# Mutating a nanobody against a Butyrivibrio D5-like protein

A tyrosine on one of the target's helices is the landmark of this site, which also takes in neighbouring strands and loops. The target is a virus D5 protein-like sequence from an unclassified Butyrivibrio, possibly a single domain, and the binder is a 121-residue nanobody. All structures and binding changes here were computed, and none was checked by measurement.

Target: MDFFESDGYIVFDENAITTTKYLYEAYRRWGEDNLVKIRSESSFSKEVRQRADKLGITYMKNASIEGKSTQGYKGIYAKHIMIMLLMPWEYK

Starting nanobody: QVQLVESGGGLVQAGGSLRLSCAASGFPVRDASSHWYRQAPGKEREWVAAISPGDGTIHYADSVKGRFTISRDNAKNTVYLQMNSLKPEDTAVYYCNVLISPHRDVYFEYWGQGTQVTVSS

Folding the sequences together gives this model.
Amino acid sequence: MDFFESDGYIVFDENAITTTKYLYEAYRRWGEDNLVKIRSESSFSKEVRQRADKLGITYMKNASIEGKSTQGYKGIYAKHIMIMLLMPWEYK
Amino acid sequence: QVQLVESGGGLVQAGGSLRLSCAASGFPVRDASSHWYRQAPGKEREWVAAISPGDGTIHYADSVKGRFTISRDNAKNTVYLQMNSLKPEDTAVYYCNVLISPHRDVYFEYWGQGTQVTVSS
């Protein structure tokens, strides 16, 4: 069972950037929902970086987001479970 | 669909001025973090200036402070870079870049195709 093949938790999108914290939250939700033993955040992050090239995503160690330097992954979007998230351009 | 179209580049003598425009469509520029980057031949892409969504807080790279001014016109949905006191070292392709965030921790990034600025001695 592979989190990166899940349809309900992530979407691959070349324009998307998701913080490392938020991608891990999606992974944890997937593990809980599917009764899969979840890794620590550090172990998960190591696996993601090792697989990044094959997944078509890029690790961003120092992404400047909202005036803060933070870590993120470009190429992947973590879905929300509580709110239908529509980008402003999706309305048009 | 999101589109960014830069214009205003060209050839200018050192000490001259140019104004770059980044016309946006598909989203309101007031909702985006807007950036200018540049890339000179043989060099990595370099951040130049930023204007924040909403209140419009502005930041500059040290190499351009006092010479360049970023601004935004929400009615025209356009971001500008006013470049004064240009130097040959400012020669580069200038790119418009936006980050749009529909939710915390998730961002969408878009780039224009760039506009060439050449500063001659």

Numbering runs sequentially along each chain and follows no antibody scheme. In the starting model, CDR3 lay along the target's N15 to T19 stretch, pairing backbone to backbone, and reached the helix tyrosine, Y22. Every mutation below is on the binder, and each candidate was compared with the incumbent, the best design up to that point.

## 1. D105G

D105, in CDR3, made a backbone hydrogen bond with target T19, while its side chain also bonded to T19 and rested against T19 and Y22. Once the binder took on D105G, its predicted engagement was enhanced, and this became the incumbent.

Glycine kept only the backbone bond, but neighbouring R104 gained packing on target Y22 and a salt bridge with E25. Removing the side chain probably let the loop settle into a better position.

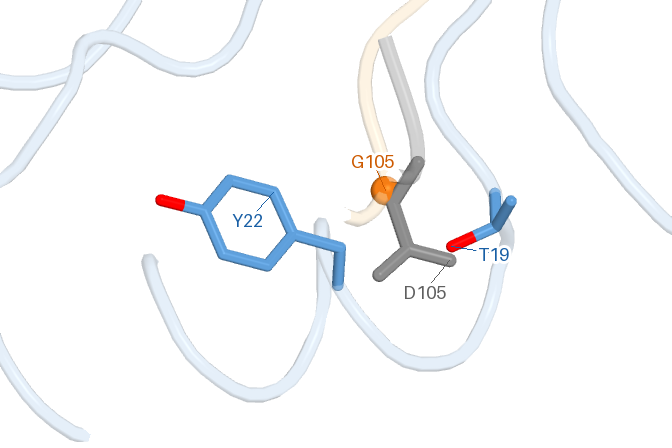
D105G near target T19 and Y22, with the old side chain gray, the new one orange and target residues blue. The close-ups each come from a single predicted structure, whose polar contacts are dashed; only those that persist from model to model count as bonds in the text.

## 2. H103Q and E109Y

In CDR3, H103 lay against target Y22 and H80, hydrogen-bonding to Y22 and the H80 backbone. E109 paired with the target's N15 backbone, touched I17 and formed a salt bridge with K74. On a quick pass, the pair seemed to hurt predicted binding badly.

No reliable complex emerged. Losing either the histidine ring or the glutamate's charge could have been responsible.

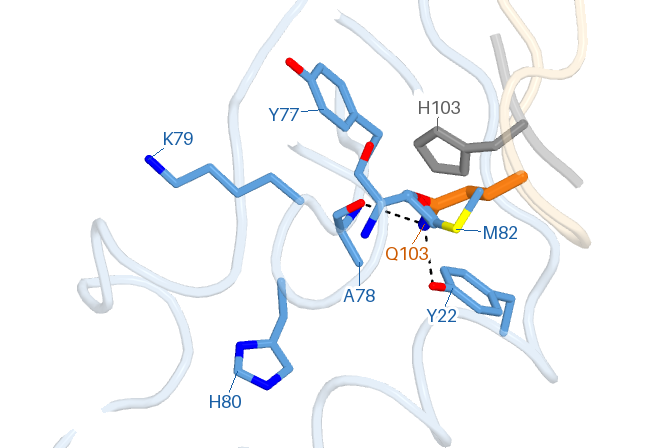
H103Q with target Y22, Y77, A78 and H80.

## 3. H103R

Here H103 alone was changed, at its seat against target Y22 and H80. With H103R, the modelled association deteriorated sharply.

The binder's placement became uncertain. Arginine offers hydrogen bonds, but its long, charged chain is probably a poor substitute for a compact ring between two aromatic residues.

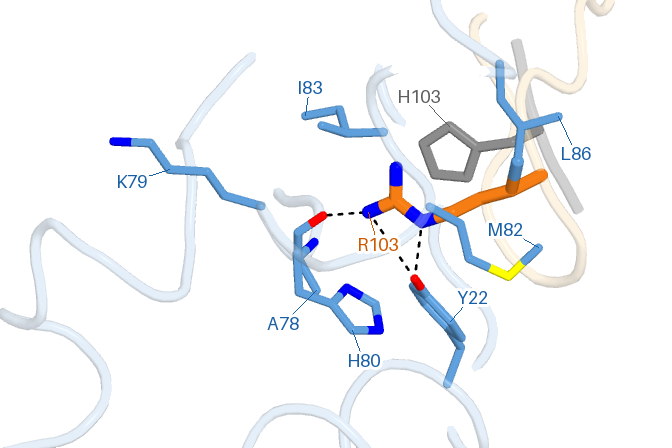
H103R with target Y22, A78, H80 and M82.

## 4. F108D

F108, in CDR3, was nestled against target D13, N15, A16 and Y77. Introducing F108D brought a steep decline in predicted binding.

The model gave no dependable arrangement. Aspartate removes a broad nonpolar surface and would put negative charge near target D13, both plausible costs.

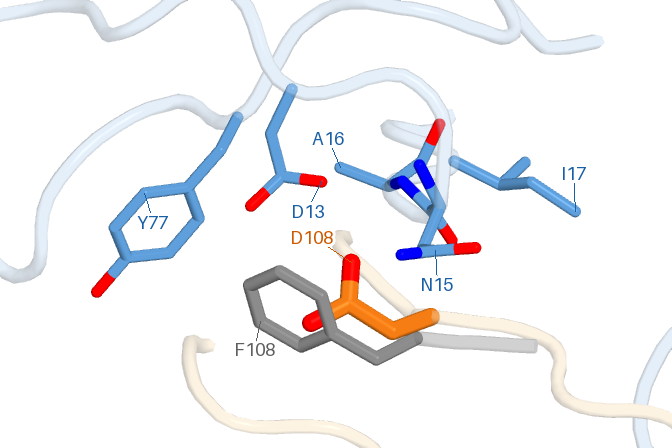
F108D, laid onto the earlier design's pose, with target D13, N15, A16 and Y77.

## 5. R104L

R104, in CDR3, lay on target Y22 and formed a salt bridge with E25. In the R104L variant, the computed interaction was weakened.

Leucine only grazed Y22 and could not pair with E25. Arginine apparently suited this helix because it supplied both reach and positive charge.

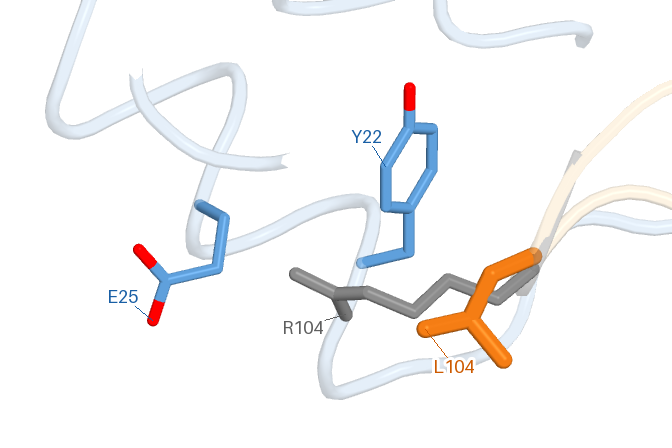
R104L beside target Y22 and E25.

## 6. G105Y

G105 met the target only through its backbone bond with T19. G105Y was a large predicted loss for binding.

The complex could not be modelled with confidence. A bulky ring may have crowded the space by target T19 and Y22.

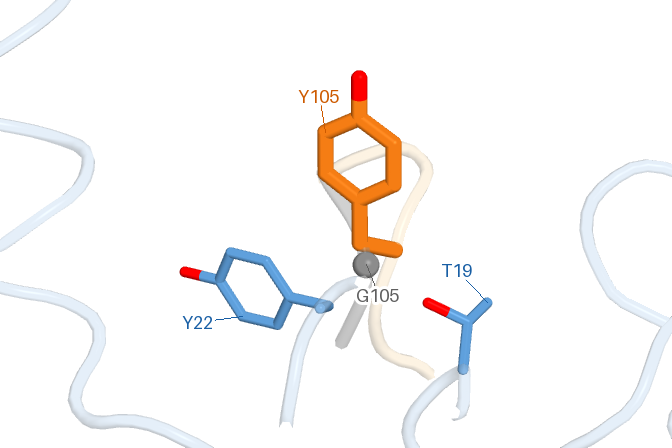
G105Y beside target T19 and Y22.

## 7. V106Y

V106, in CDR3, sat among target T18, Y22 and Y77. When the binder took on V106Y, its expected engagement was impaired.

Tyrosine touched the same residues, but the binder shifted, with G105 gaining a hydrogen bond to target T19 and Y107 a contact with I17. The ring probably needed more room than valine, and the new contacts did not repay the displacement.

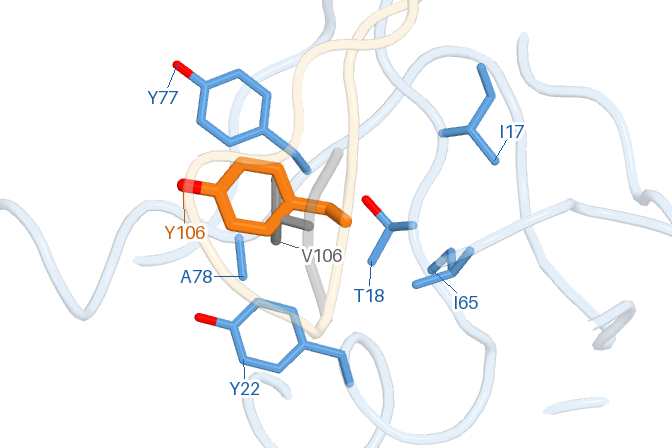
V106Y among target T18, Y22 and Y77.

## 8. G105H

This candidate put histidine in place of the glycine whose backbone paired with target T19. A quick pass suggested that G105H hurt predicted binding.

Histidine kept that pairing, added a bond to T19 and leaned on T19 and Y22. However, the binder moved, and R104 lost its hold on target Y22 and E25. This resembled the original aspartate, whose local contacts also seemed to come at a neighbour's expense.

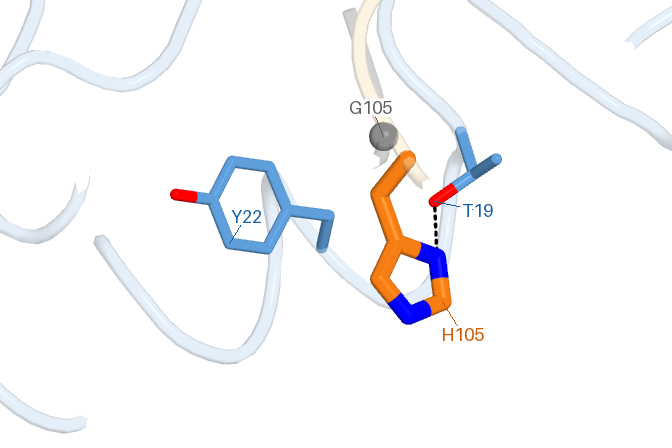
G105H beside target T19 and Y22.

## 9. P102T

P102, in CDR3, had no persistent contact with the target. With P102T, the modelled association held about level, and the incumbent stayed.

Threonine found no lasting partner either. H103 gained a hydrogen bond to the target's A78 backbone, with no clear net benefit.

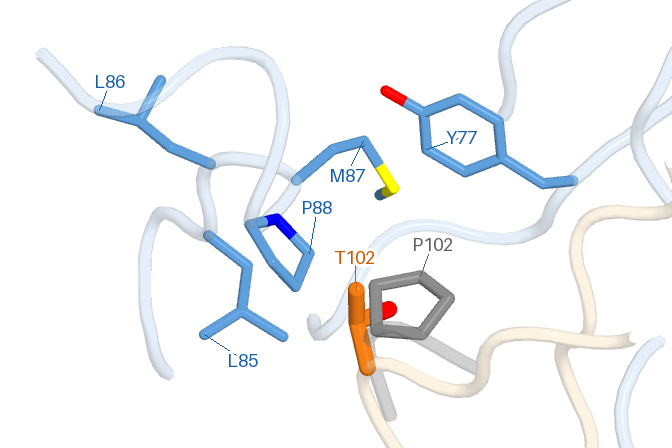
P102T with target Y77, L86 and M87.

## 10. G105A and F108Y

G105 supplied the backbone bond to target T19, and F108 rested on D13, N15, A16 and Y77. Introducing both mutations produced a large drop in predicted binding.

No trustworthy pose remained. The additions were only a methyl and a hydroxyl, which suggests a tight fit at one position or both.

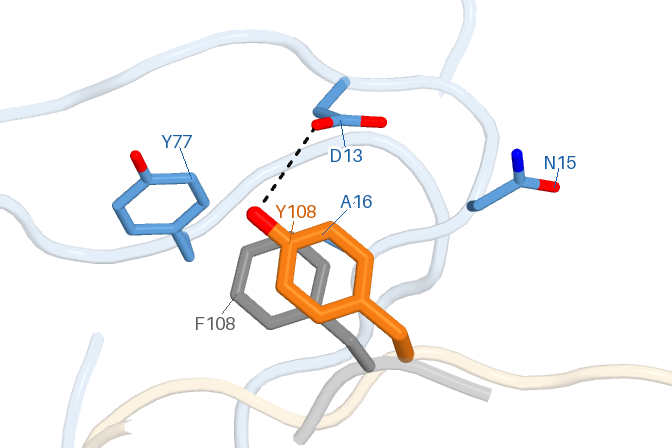
F108Y with target D13, N15, A16 and Y77.

## 11. G105R and Y110T

G105 paired with the target's T19 backbone, while Y110, late in CDR3, lay against N15. In this double variant, the computed interaction was greatly weakened.

The binder had no well-defined position. Crowding at 105 would fit the earlier candidates, but losing the Y110 ring may also have mattered.

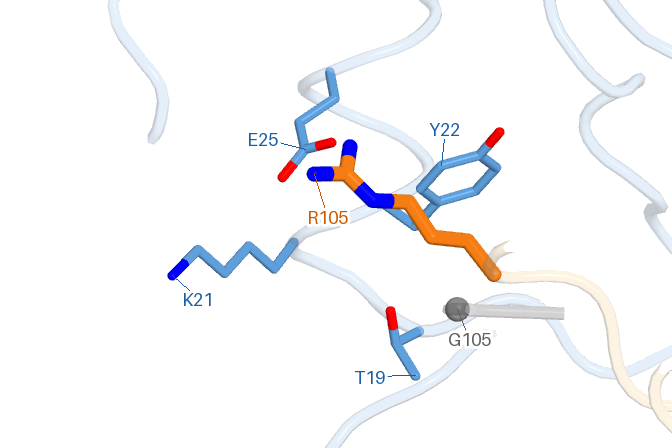
G105R, laid onto the earlier design's pose, with target T19, K21, Y22 and E25.

## 12. S33E and S52E

S33, in CDR1, only brushed target E66, and S52, in CDR2, had no consistent partner. Together, S33E and S52E were a large predicted gain for binding, and both entered the incumbent.

E33 rested on target I65 and hydrogen-bonded to the E66 backbone, while E52 lay against E66. Binder H35 and H59 also came into contact with target S64 and G67, respectively. Glutamates beside a glutamate make charge attraction an unlikely explanation. More probably, longer side chains extended the interface beyond CDR3, though neither mutation was tested alone.

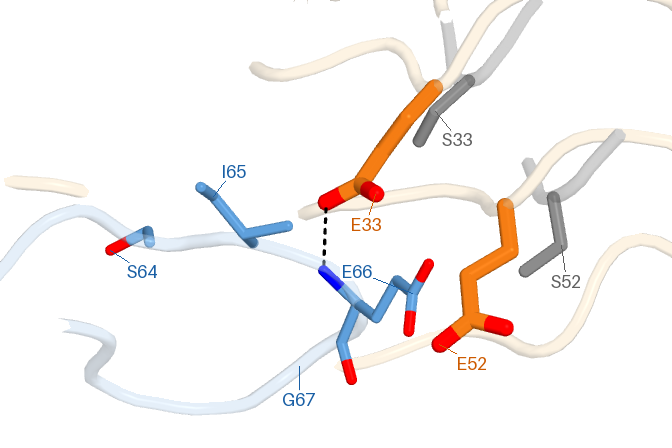
S33E and S52E with target S64, I65, E66 and G67.

## 13. E33D and Y107F

E33 touched target I65 and bonded to the E66 backbone. Y107, in CDR3, paired with the target's I17 backbone, lay on I65 and hydrogen-bonded to E66. When the binder took on both mutations, its predicted engagement was severely impaired.

The model no longer settled on a credible complex. Shortening the glutamate and removing the tyrosine hydroxyl each threatened a bond to target E66, and their effects cannot be separated.

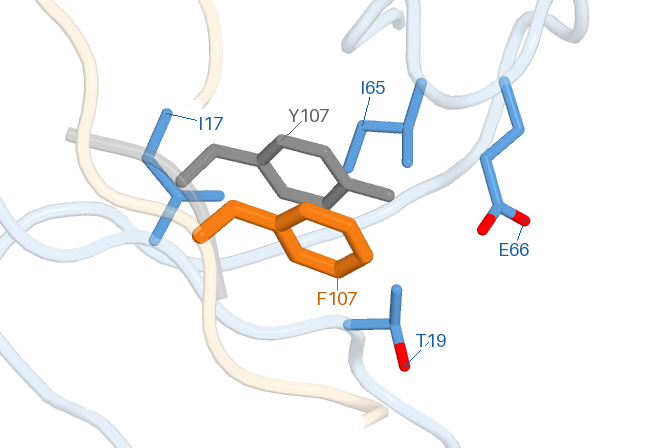
Y107F with target I17, T19, I65 and E66.

## 14. P102A

P102 still lacked a regular partner on the target. On a quick pass, P102A seemed to help predicted binding, and it joined the incumbent.

Alanine packed against target Y77, and H103 gained a hydrogen bond to the same tyrosine. Removing proline's constraint cannot be the whole explanation, since threonine had been neutral, albeit in an earlier incumbent. The small methyl group may simply have fitted better.

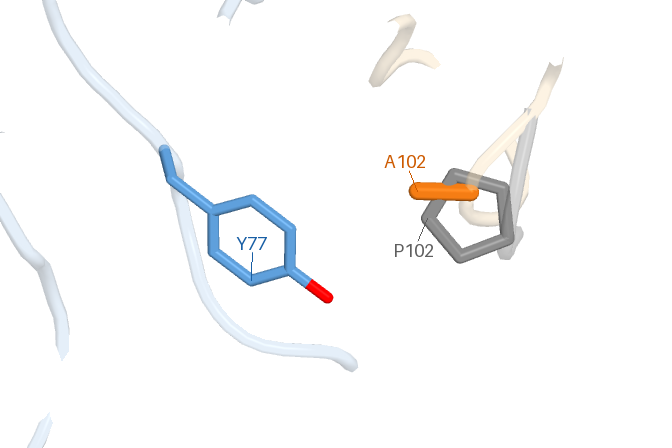
P102A beside target Y77.

## 15. Y107N

Y107 linked the target's I17 backbone with I65 and E66. With Y107N, the modelled association deteriorated drastically.

No convincing placement was found. Asparagine can hydrogen-bond, but it is probably too short to cover I65 and reach E66 as tyrosine did.

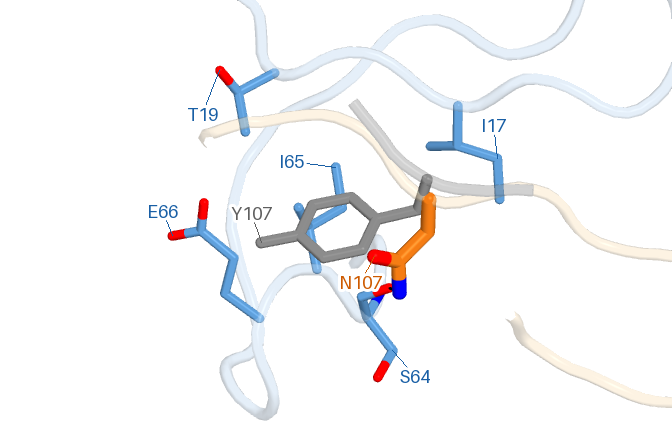
Y107N with target I17, I65 and E66.

## 16. H103Y

H103 now lay against target Y22 and H80, with hydrogen bonds to Y77 and the backbones of A78 and H80. Introducing H103Y gave a decline in predicted binding.

Tyrosine kept the packing and both bonds to the backbone, and also touched target K79. The Y77 bond disappeared, however, as did A102's contact with Y77 and V106's with A78. A ring seemed better tolerated here than arginine, but this larger one probably displaced its neighbours.

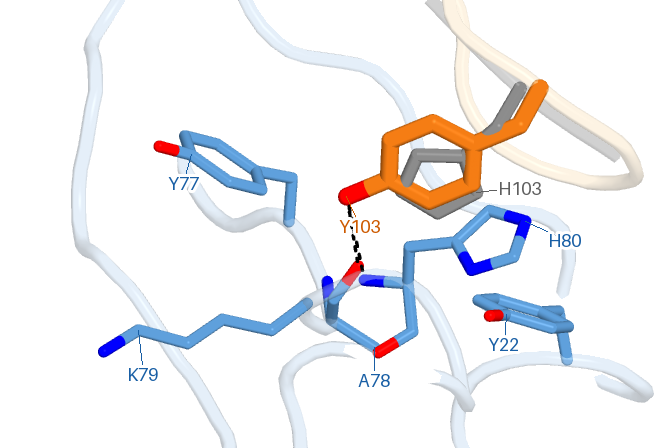
H103Y with target Y22, Y77, A78, K79 and H80.

## 17. G105L and Y110W

G105 held its backbone bond to target T19, and Y110 rested on N15. In the variant carrying both mutations, the computed interaction was much weaker.

Leucine kept the bond and touched target T19 and Y22, while tryptophan contacted N15 and Y91. Binder I100 gained target M87, and A102 traded Y77 for I83 and M87. H103 lost its bonds to target Y77 and A78. The added nonpolar contacts apparently did not make up for these losses, though neither mutation can be singled out.

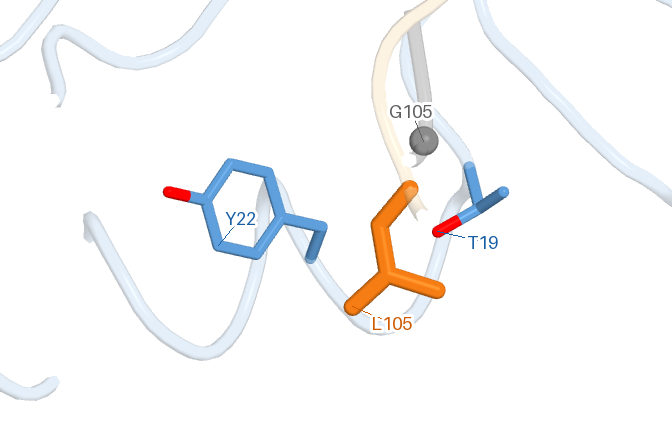
G105L beside target T19 and Y22.

## 18. G105S

Serine replaced the glycine whose only contact was the backbone bond with target T19. G105S was a major predicted loss for binding.

Serine preserved that bond and touched T19 and Y22, but the binder shifted. A102 lost target Y77, and H103 lost its bonds to Y77 and A78. Even a small side chain here seemed to disturb the loop, although the contacts do not explain why serine cost more than histidine had in an earlier incumbent.

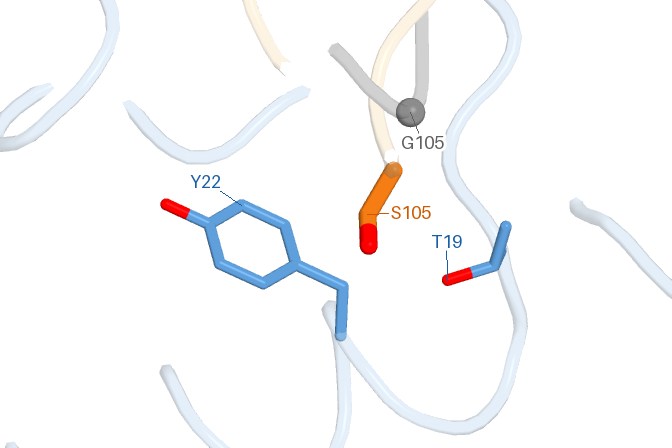
G105S beside target T19 and Y22.

## The resulting design and what the target wants

The best design was candidate 14, carrying S33E, S52E, P102A and D105G. Its predicted binding was far better than the starting nanobody's, and its interface was modelled with confidence.

Final nanobody: QVQLVESGGGLVQAGGSLRLSCAASGFPVRDAESHWYRQAPGKEREWVAAIEPGDGTIHYADSVKGRFTISRDNAKNTVYLQMNSLKPEDTAVYYCNVLISAHRGVYFEYWGQGTQVTVSS

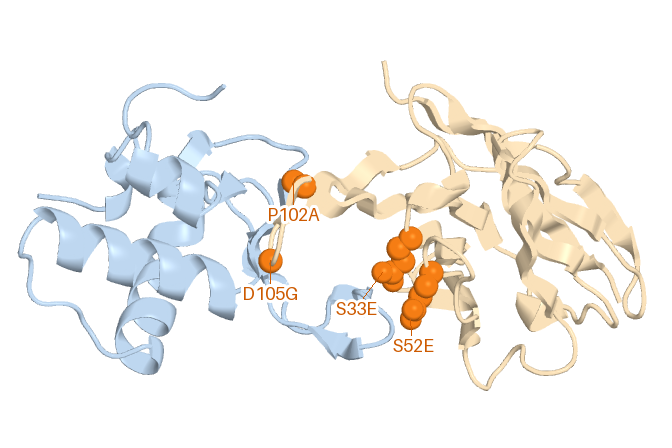
The whole final complex, with the target pale blue, the binder pale orange and side chains that differ from the start as orange spheres.

The predictions favored a CDR3 whose backbone at 105, 107 and 109 paired with target T19, I17 and N15. Position 105 did best as glycine, and every alternative that gave a clear pose came with fewer contacts for nearby binder residues.

Around target Y22 and Y77, they favored a small alanine at binder position 102, histidine's compact, hydrogen-bonding ring at 103, arginine at 104 to reach E25, and a modest nonpolar valine at 106. Farther along, the preference was for tyrosine at 107 to span target I65 and E66, and phenylalanine at 108 against N15, A16 and Y77. Binder E109, salt-bridged to target K74, and Y110 were retained but never tested individually. The glutamates at 33 and 52 were favored as a pair, extending the interface along target S64 to G67.

The models argued against any side chain tried at 105, extra bulk at 103 or 106, loss of the charge at 104, and short polar replacements for the rings at 107 and 108. New contacts at a mutated residue were a poor guide whenever the rest of the loop had to move to allow them.